# Antibody substitutions at the RsfS interface

A tryptophan on a β-strand marks the site on ribosomal silencing factor RsfS, from a Clostridiales bacterium, against which this antibody Fv was modelled. Helices bearing further aromatic residues and a loop carrying an arginine lie nearby. Every structure and binding outcome below came from prediction, with no experimental measurement.

Target sequence: MTTKQIAKTALNAVLDRKAADIALLRVTKLTTLADYYIICTGSSNTQLRAISDAVDEALSKKYGLEPKSVEGYRSASWILQDYGSVIVHIFKDDARQFYDLERLWADAQKLDVEAFLASTDAEEEDADA

Starting Fv: VH: QVQLVQSGAEVKKPGASVKVSCKASGYTFTGYLINWVRQATGQGLEWMGGMNPSNGKTGYAQKFQGRVTMTTNTAISTAYMELSSLRSEDTAVYYCVRQRIPLYSSDGGGYLDPWGQGTLVTVSS VL: QSVLTQPPSASGTPGQRVTISCSGSSSNIGYTDVSWYQQLPGTAPKLLIYSDNKRASGVPDRFSGSKSGTSASLAIGGLQSEDEADYYCAAGDSSSFLLKVFGGGTRLTVL

Residues are numbered sequentially along each chain. Each candidate was made from, and compared with, the best design at that point, called the parent.

## The helical face

The first candidate was light Phe97Ala/Leu98Phe. In light CDR3, Phe97 had rested against target Asp94, Ala95, Phe98 and Tyr99, and Leu98 against target Phe98. The predicted effect was negative, and no reliable binding pose emerged. Removing a broadly packed ring may have left a gap, although crowding by the new phenylalanine could also have contributed.

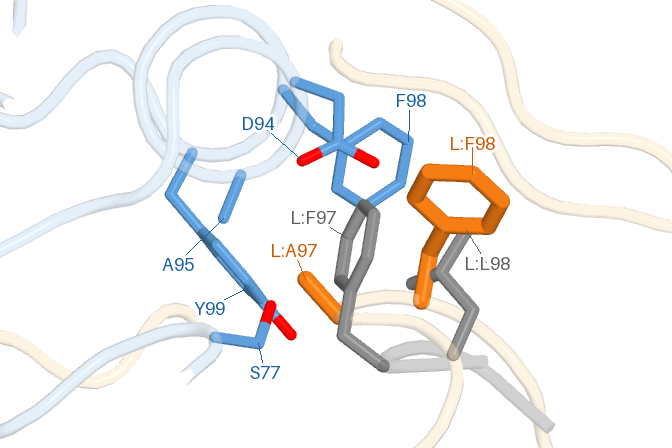
Light Phe97Ala/Leu98Phe near target Asp94, Ala95, Phe98 and Tyr99, with old side chains in gray, new ones in orange and target residues in blue. Throughout, dashed lines are the polar contacts of just the one model drawn; only those that persist from model to model count as bonds in the text.

Heavy Gly50Arg/Asn52Leu altered CDR2, where Gly50 had grazed target Phe98, while Asn52 had packed on it and hydrogen-bonded to the backbone of target Phe98 and Tyr99. The pair was predicted to be tolerated, ranking about level with the parent, which was kept. Arg50 found no steady partner. Leu52 packed against both rings and heavy Lys57 gained a bond to the target Gln97 backbone, perhaps offsetting the lost asparagine bonds.

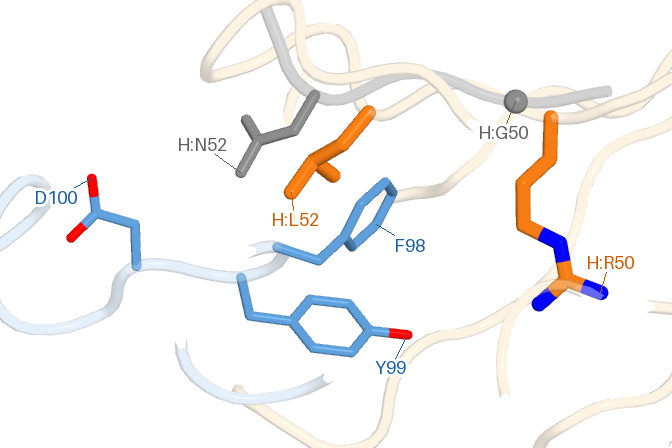
Heavy Gly50Arg/Asn52Leu beside target Phe98, Tyr99 and Asp100.

Heavy Leu33Phe/Pro102Val replaced a CDR1 leucine lying on target Phe98 and Tyr99 and a CDR3 proline lying on target Trp78. This candidate ranked lower and could not be placed on the target with confidence. Extra bulk against the helix or a less constrained CDR3 might have been responsible.

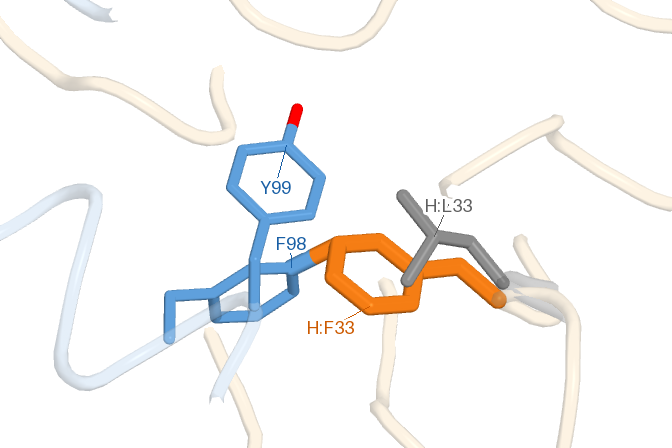
Heavy Leu33Phe next to target Phe98 and Tyr99.

## Heavy CDR3 and the strands

In heavy Gly109Phe with light Leu98Ile, the glycine had lacked a steady target contact and the leucine had touched target Phe98. The predicted effect was strongly positive, and the candidate became the parent. Phe109 settled against target Glu71, Trp78 and Leu80, while Ile98 preserved the leucine's contact. Heavy Ile101 also reached target Leu104, and heavy Tyr104 bonded to target Thr31. Covering the hydrophobic strand surface seemed the likeliest source of the gain, though neither substitution was tested alone.

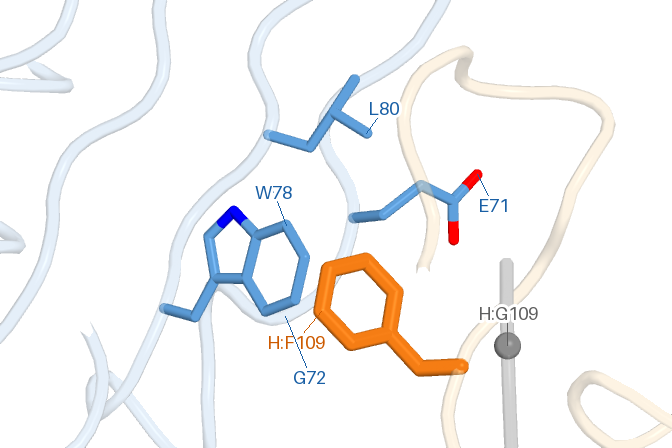
Heavy Gly109Phe with target Glu71, Trp78 and Leu80.

Heavy Leu103Val was paired with light Tyr31Trp. Leu103 had packed on target Trp105, with its backbone bonded to target Tyr37 and His89; Tyr31, in light CDR1, had lain along target Arg74 and Ser75. The candidate ranked lower. Val103 only brushed its surroundings, suggesting that it was too short for the pocket, and Trp31 packed on Ser75 alone.

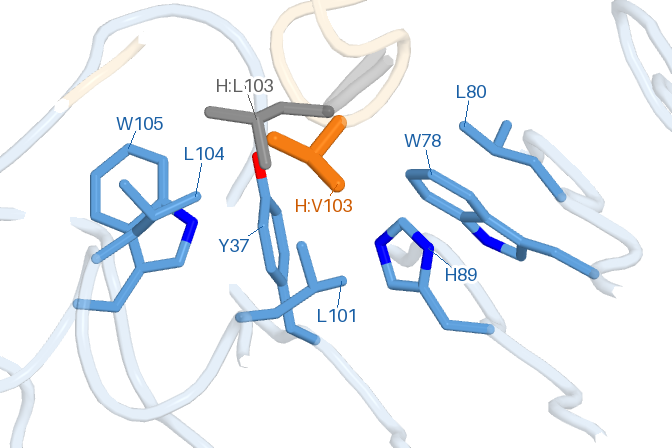
Heavy Leu103Val among target Tyr37, His89, Leu101 and Trp105.

Heavy Pro102Phe/Phe109Tyr changed two neighbours of target Trp78, of which Phe109 had also covered target Glu71 and Leu80. These substitutions were predicted to be very damaging. Phe102 packed on Trp78 and Leu80, whereas Tyr109 retained only Glu71, and heavy Ile101 and Tyr104 lost contacts. The two rings may have competed for one patch, or the added hydroxyl may have suited it poorly.

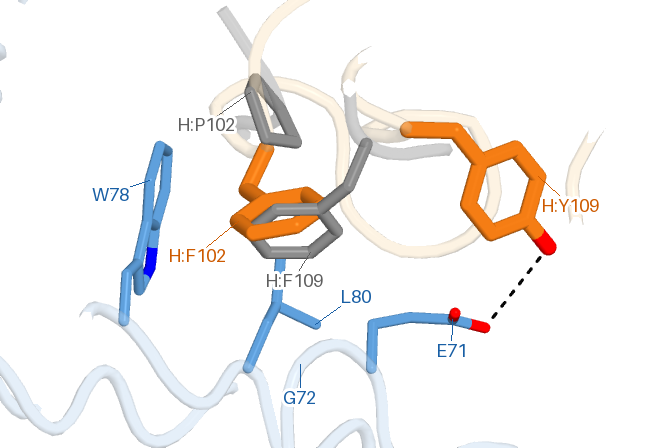
Heavy Pro102Phe/Phe109Tyr near target Glu71, Trp78 and Leu80.

Next came heavy Ser105Ile with light Tyr31Phe. The serine had hydrogen-bonded to target Ser69 and Asp82, and the tyrosine had packed on target Arg74 and Ser75. The predicted effect was negative. Ile105 lay against target Glu71, Leu80 and Asp82 without those bonds, and heavy Phe109 lost Leu80. Phe31 packed on Ser75 and made a backbone bond with it. A nonpolar side chain was probably a poor replacement for a hydroxyl beside a carboxylate.

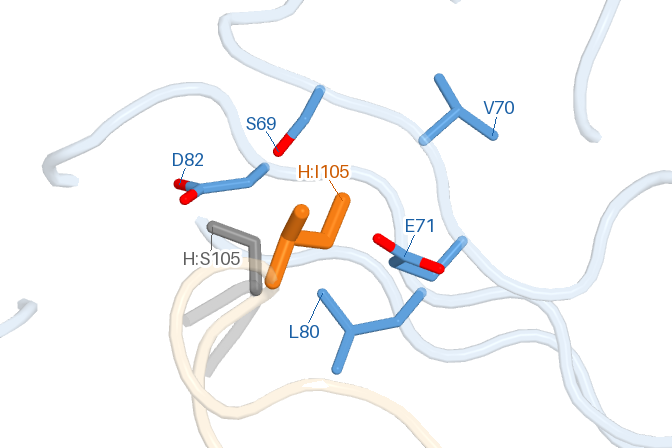
Heavy Ser105Ile with target Ser69, Glu71, Leu80 and Asp82.

Heavy Asn55Asp/Ser105Leu revisited that serine and also replaced a CDR2 asparagine bonded to the backbone of target Gln97 and Phe98. The candidate ranked far lower, with no dependable pose. Neither aspartate nor leucine normally donates a side-chain hydrogen bond, so both polar attachments may have been compromised.

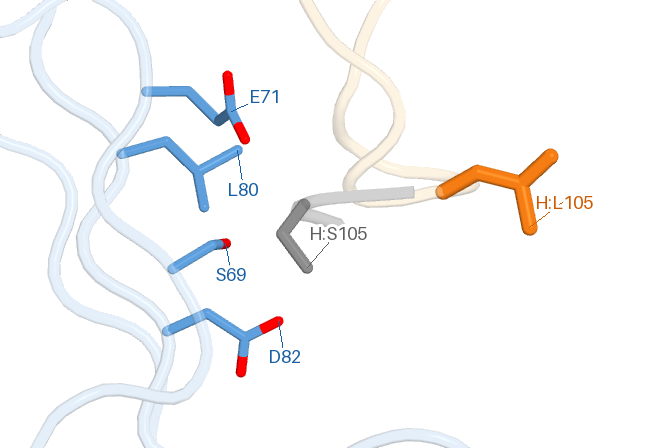
Heavy Ser105Leu, laid onto the parent's pose, near target Ser69, Glu71, Leu80 and Asp82.

## The CDR1 edges and the centre of heavy CDR3

Heavy Gly31Asn and light Gly30Asn added side chains to both CDR1 loops. The heavy glycine had scarcely reached target Leu104, and the light one had no consistent contact. The pair was predicted to be advantageous and was carried forward. Heavy Asn31 packed on Leu104, and the backbone of light Asn30 bonded to target Arg74. That bond had also appeared with glycine in lower-ranking candidates, so the new packing or stiffer loops may have mattered more.

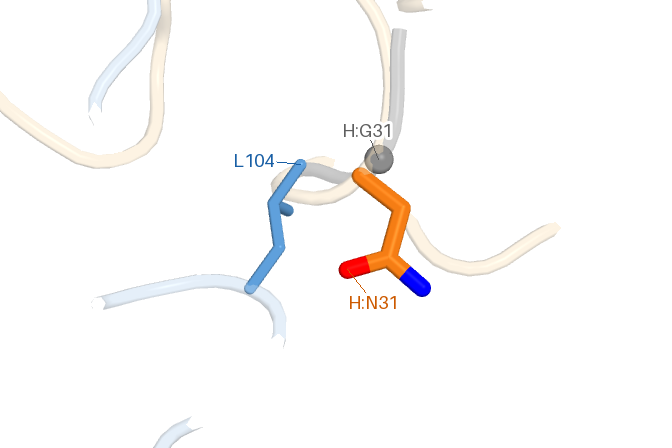
Heavy Gly31Asn beside target Leu104.

In heavy Ile101Val/Leu103Ile, Ile101 had touched target Tyr99 and Leu104, while Leu103 had packed among target Tyr37, Leu101 and Trp105 and bonded through its backbone to target Tyr37 and His89. The predicted effect was strongly negative. Val101 traded Leu104 for target Trp78. Ile103 packed on Leu104 and Trp105, keeping only the bond to Tyr37. Heavy Tyr104 and Ser105 also lost contacts, suggesting that the altered side-chain shapes had shifted the loop.

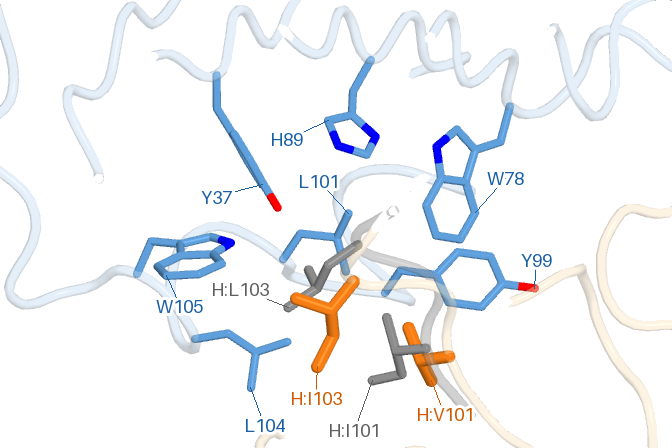
Heavy Ile101Val/Leu103Ile among target Tyr37, Trp78, Tyr99, Leu104 and Trp105.

Heavy Ser105Arg/Phe109Trp enlarged both the serine bonded to target Ser69 and Asp82 and the ring resting on target Glu71, Trp78 and Leu80. It ranked far below the parent. Arg105 formed a salt bridge with Asp82 but approached the positive charge of target Lys68. Trp109 bonded to Glu71 and stayed on Trp78, yet lost Leu80. The new polar contacts apparently did not repay the repulsion and poorer fit.

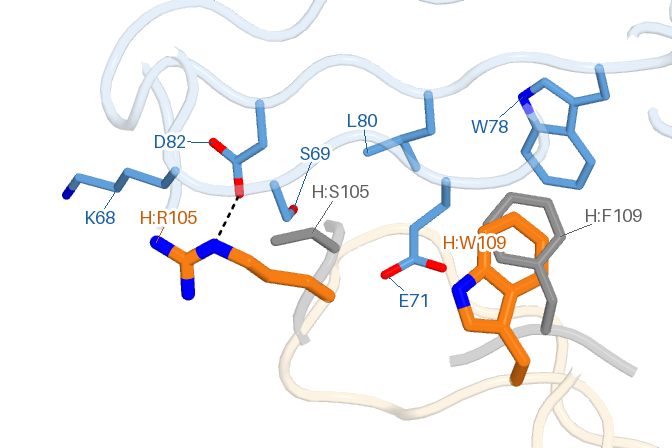
Heavy Ser105Arg/Phe109Trp with target Lys68, Glu71, Trp78, Leu80 and Asp82.

Heavy Tyr104Arg was combined with light Tyr31Phe. The heavy tyrosine had bonded to target Thr31 and packed on target Leu33, Tyr37 and Ile87; the light one had touched target Arg74 and Ser75. The predicted effect was roughly neutral, and the parent stayed. Arg104 retained only Ile87, while Phe31 kept both loop contacts. Neither tyrosine appeared essential, which also pointed to Ser105Ile as the likelier liability in its earlier pairing with Tyr31Phe.

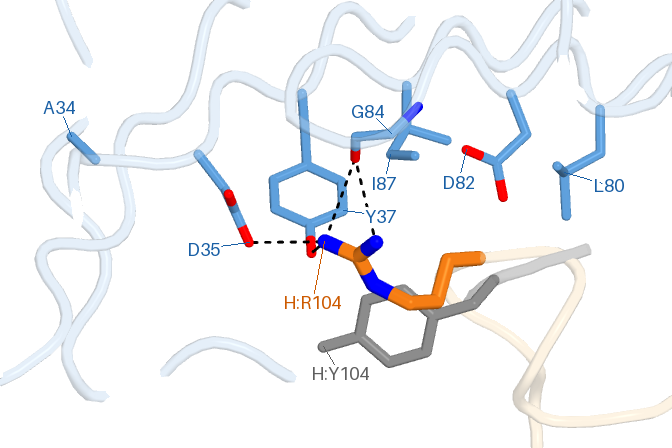
Heavy Tyr104Arg near target Tyr37, Asp82 and Ile87.

Heavy Asn55Tyr/Leu103Met replaced the asparagine bonded to the target Gln97 and Phe98 backbone and the leucine seated among target Tyr37, Leu101 and Trp105. The combination was predicted to be severely damaging. Tyr55 packed on target Asp100 and Arg103 in place of those bonds. Met103 held Tyr37 and Trp105 but exchanged Leu101 for target Leu104 and lost the backbone bond to target His89. Losing the asparagine's bonds was a plausible cause, though methionine may have shared the cost.

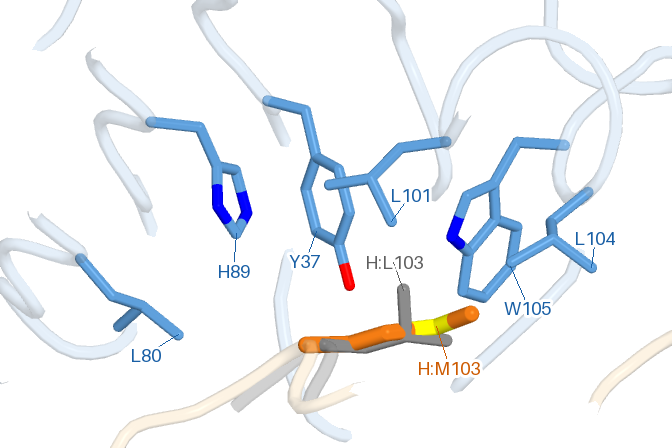
Heavy Leu103Met among target Tyr37, Leu101, Leu104 and Trp105.

## The light-chain loops and their heavy-chain partners

In light Asn30Asp/Phe97Trp, the Asn30 backbone had bonded to target Arg74, and Phe97 had spanned target Asp94, Ala95, Phe98 and Tyr99. The candidate ranked lower. Asp30 made a salt bridge with Arg74, but Trp97 packed only on Tyr99. Together with the earlier alanine, this suggested that the helical surface suited a ring of phenylalanine's size.

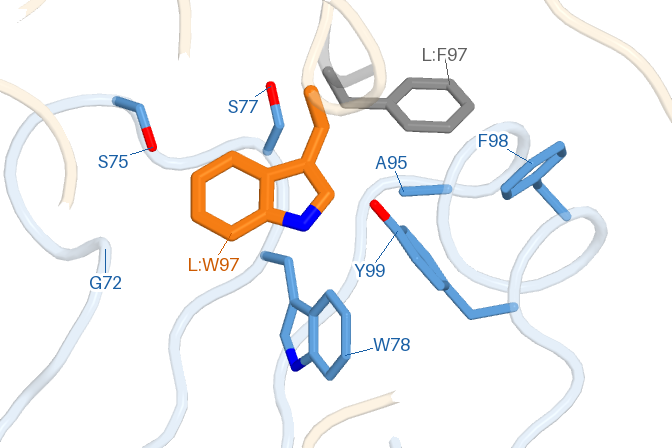
Light Phe97Trp near target Ala95, Phe98 and Tyr99.

Heavy Tyr104Ser with light Tyr31Asp removed the ring contacting target Thr31, Leu33, Tyr37 and Ile87 and the ring lying along target Arg74 and Ser75. The predicted effect was positive, making this the new parent. Ser104 made only glancing contacts, Asp31 still packed on Arg74 and Ser75, and heavy Leu103 lost target His89 and Leu101. The contacts did not explain the gain. A negative charge near Arg74 may have helped, although no salt bridge was modelled.

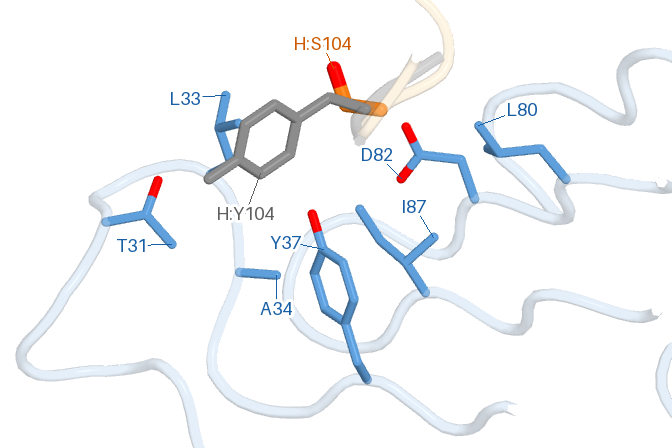
Heavy Tyr104Ser near target Thr31, Leu33, Tyr37 and Ile87.

Heavy Phe109Leu and light Asp31Glu changed the ring on target Glu71, Trp78 and Leu80 and the aspartate on target Arg74 and Ser75. The pair was predicted to be damaging. Leu109 reached only Glu71, and Glu31 only Arg74. Leucine probably covered too little of the strands, while the longer acid may have fitted the loop less closely.

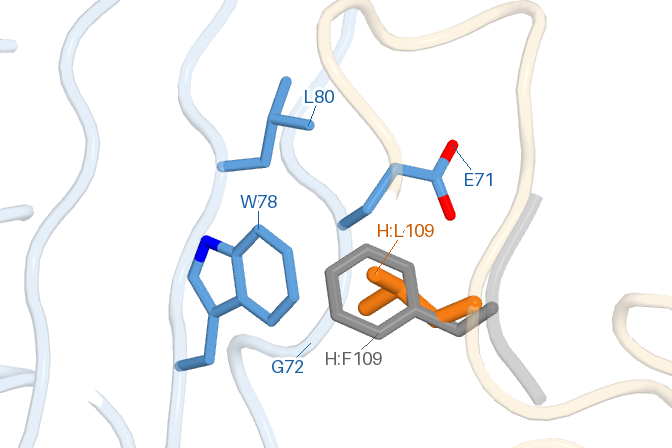
Heavy Phe109Leu with target Glu71, Trp78 and Leu80.

Heavy Asn52Leu returned alongside light Ser94Leu. Asn52 had bonded to the target Phe98 and Tyr99 backbone, and Ser94, in light CDR3, had packed on target Ser75. This candidate ranked far lower. Leu52 again packed on both rings, while Leu94 hardly met Ser75 and light Asp31 gained bonds to the backbone of target Arg74 and Ser75. Since Asn52Leu had been tolerated earlier, Ser94Leu was the likelier cause, but the parent and the accompanying substitution both differed.

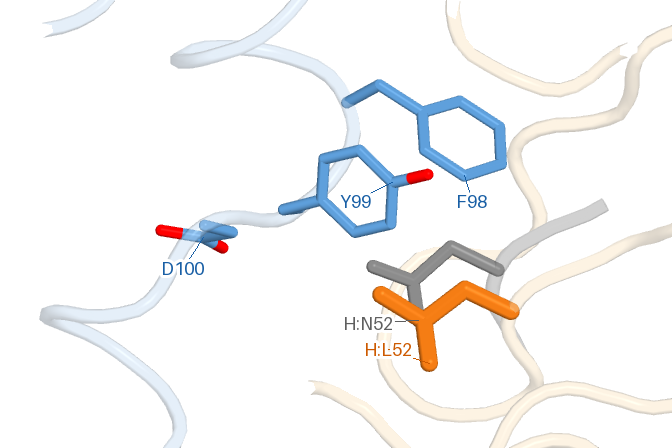
Heavy Asn52Leu beside target Phe98, Tyr99 and Asp100.

## The interface as a whole

The best design carried heavy Gly31Asn/Tyr104Ser/Gly109Phe and light Gly30Asn/Tyr31Asp/Leu98Ile. It ranked far higher than the starting Fv, and its interface was predicted with confidence.

Final Fv: VH: QVQLVQSGAEVKKPGASVKVSCKASGYTFTNYLINWVRQATGQGLEWMGGMNPSNGKTGYAQKFQGRVTMTTNTAISTAYMELSSLRSEDTAVYYCVRQRIPLSSSDGFGYLDPWGQGTLVTVSS VL: QSVLTQPPSASGTPGQRVTISCSGSSSNINDTDVSWYQQLPGTAPKLLIYSDNKRASGVPDRFSGSKSGTSASLAIGGLQSEDEADYYCAAGDSSSFILKVFGGGTRLTVL

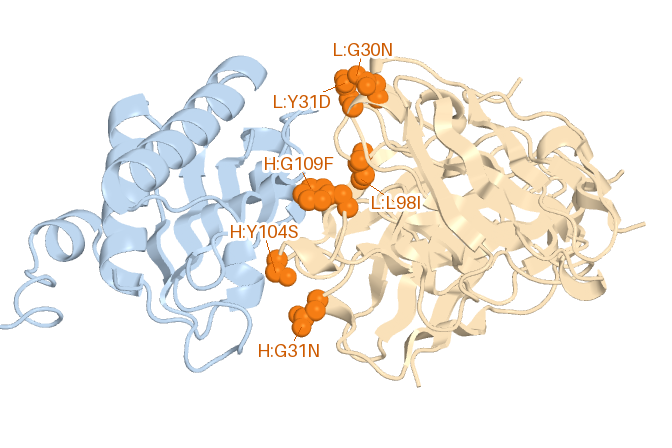
The final complex, with the target in pale blue, the Fv in pale orange and side chains that differ from the start as orange spheres.

Because substitutions came in pairs, preferences at single positions remained inferences. The predictions favored closely fitted hydrophobic side chains on the target's aromatic surfaces. On the strands, heavy Phe109 covered target Trp78 and Leu80, which tyrosine, tryptophan and leucine each failed to do in full. Heavy Pro102 and Ile101 also lay on Trp78, and heavy Leu103 fitted against target Tyr37 and Trp105. On the helix, light Phe97, light Ile98 and heavy Leu33 gathered around target Phe98.

Around this core, the predictions favored compact polar residues: heavy Ser105 bonding to target Ser69 and Asp82, heavy Asn55 bonding to the helix backbone, and light Asp31 and Ser94 against the loop containing target Ser75. Asparagine at heavy 31 and light 30 suited the edges, the case for heavy Asn52 was less clear, and heavy 104 needed no ring. The changes to avoid were resizing the core side chains, replacing heavy Ser105 with a bulky residue, and sacrificing established packing for a salt bridge.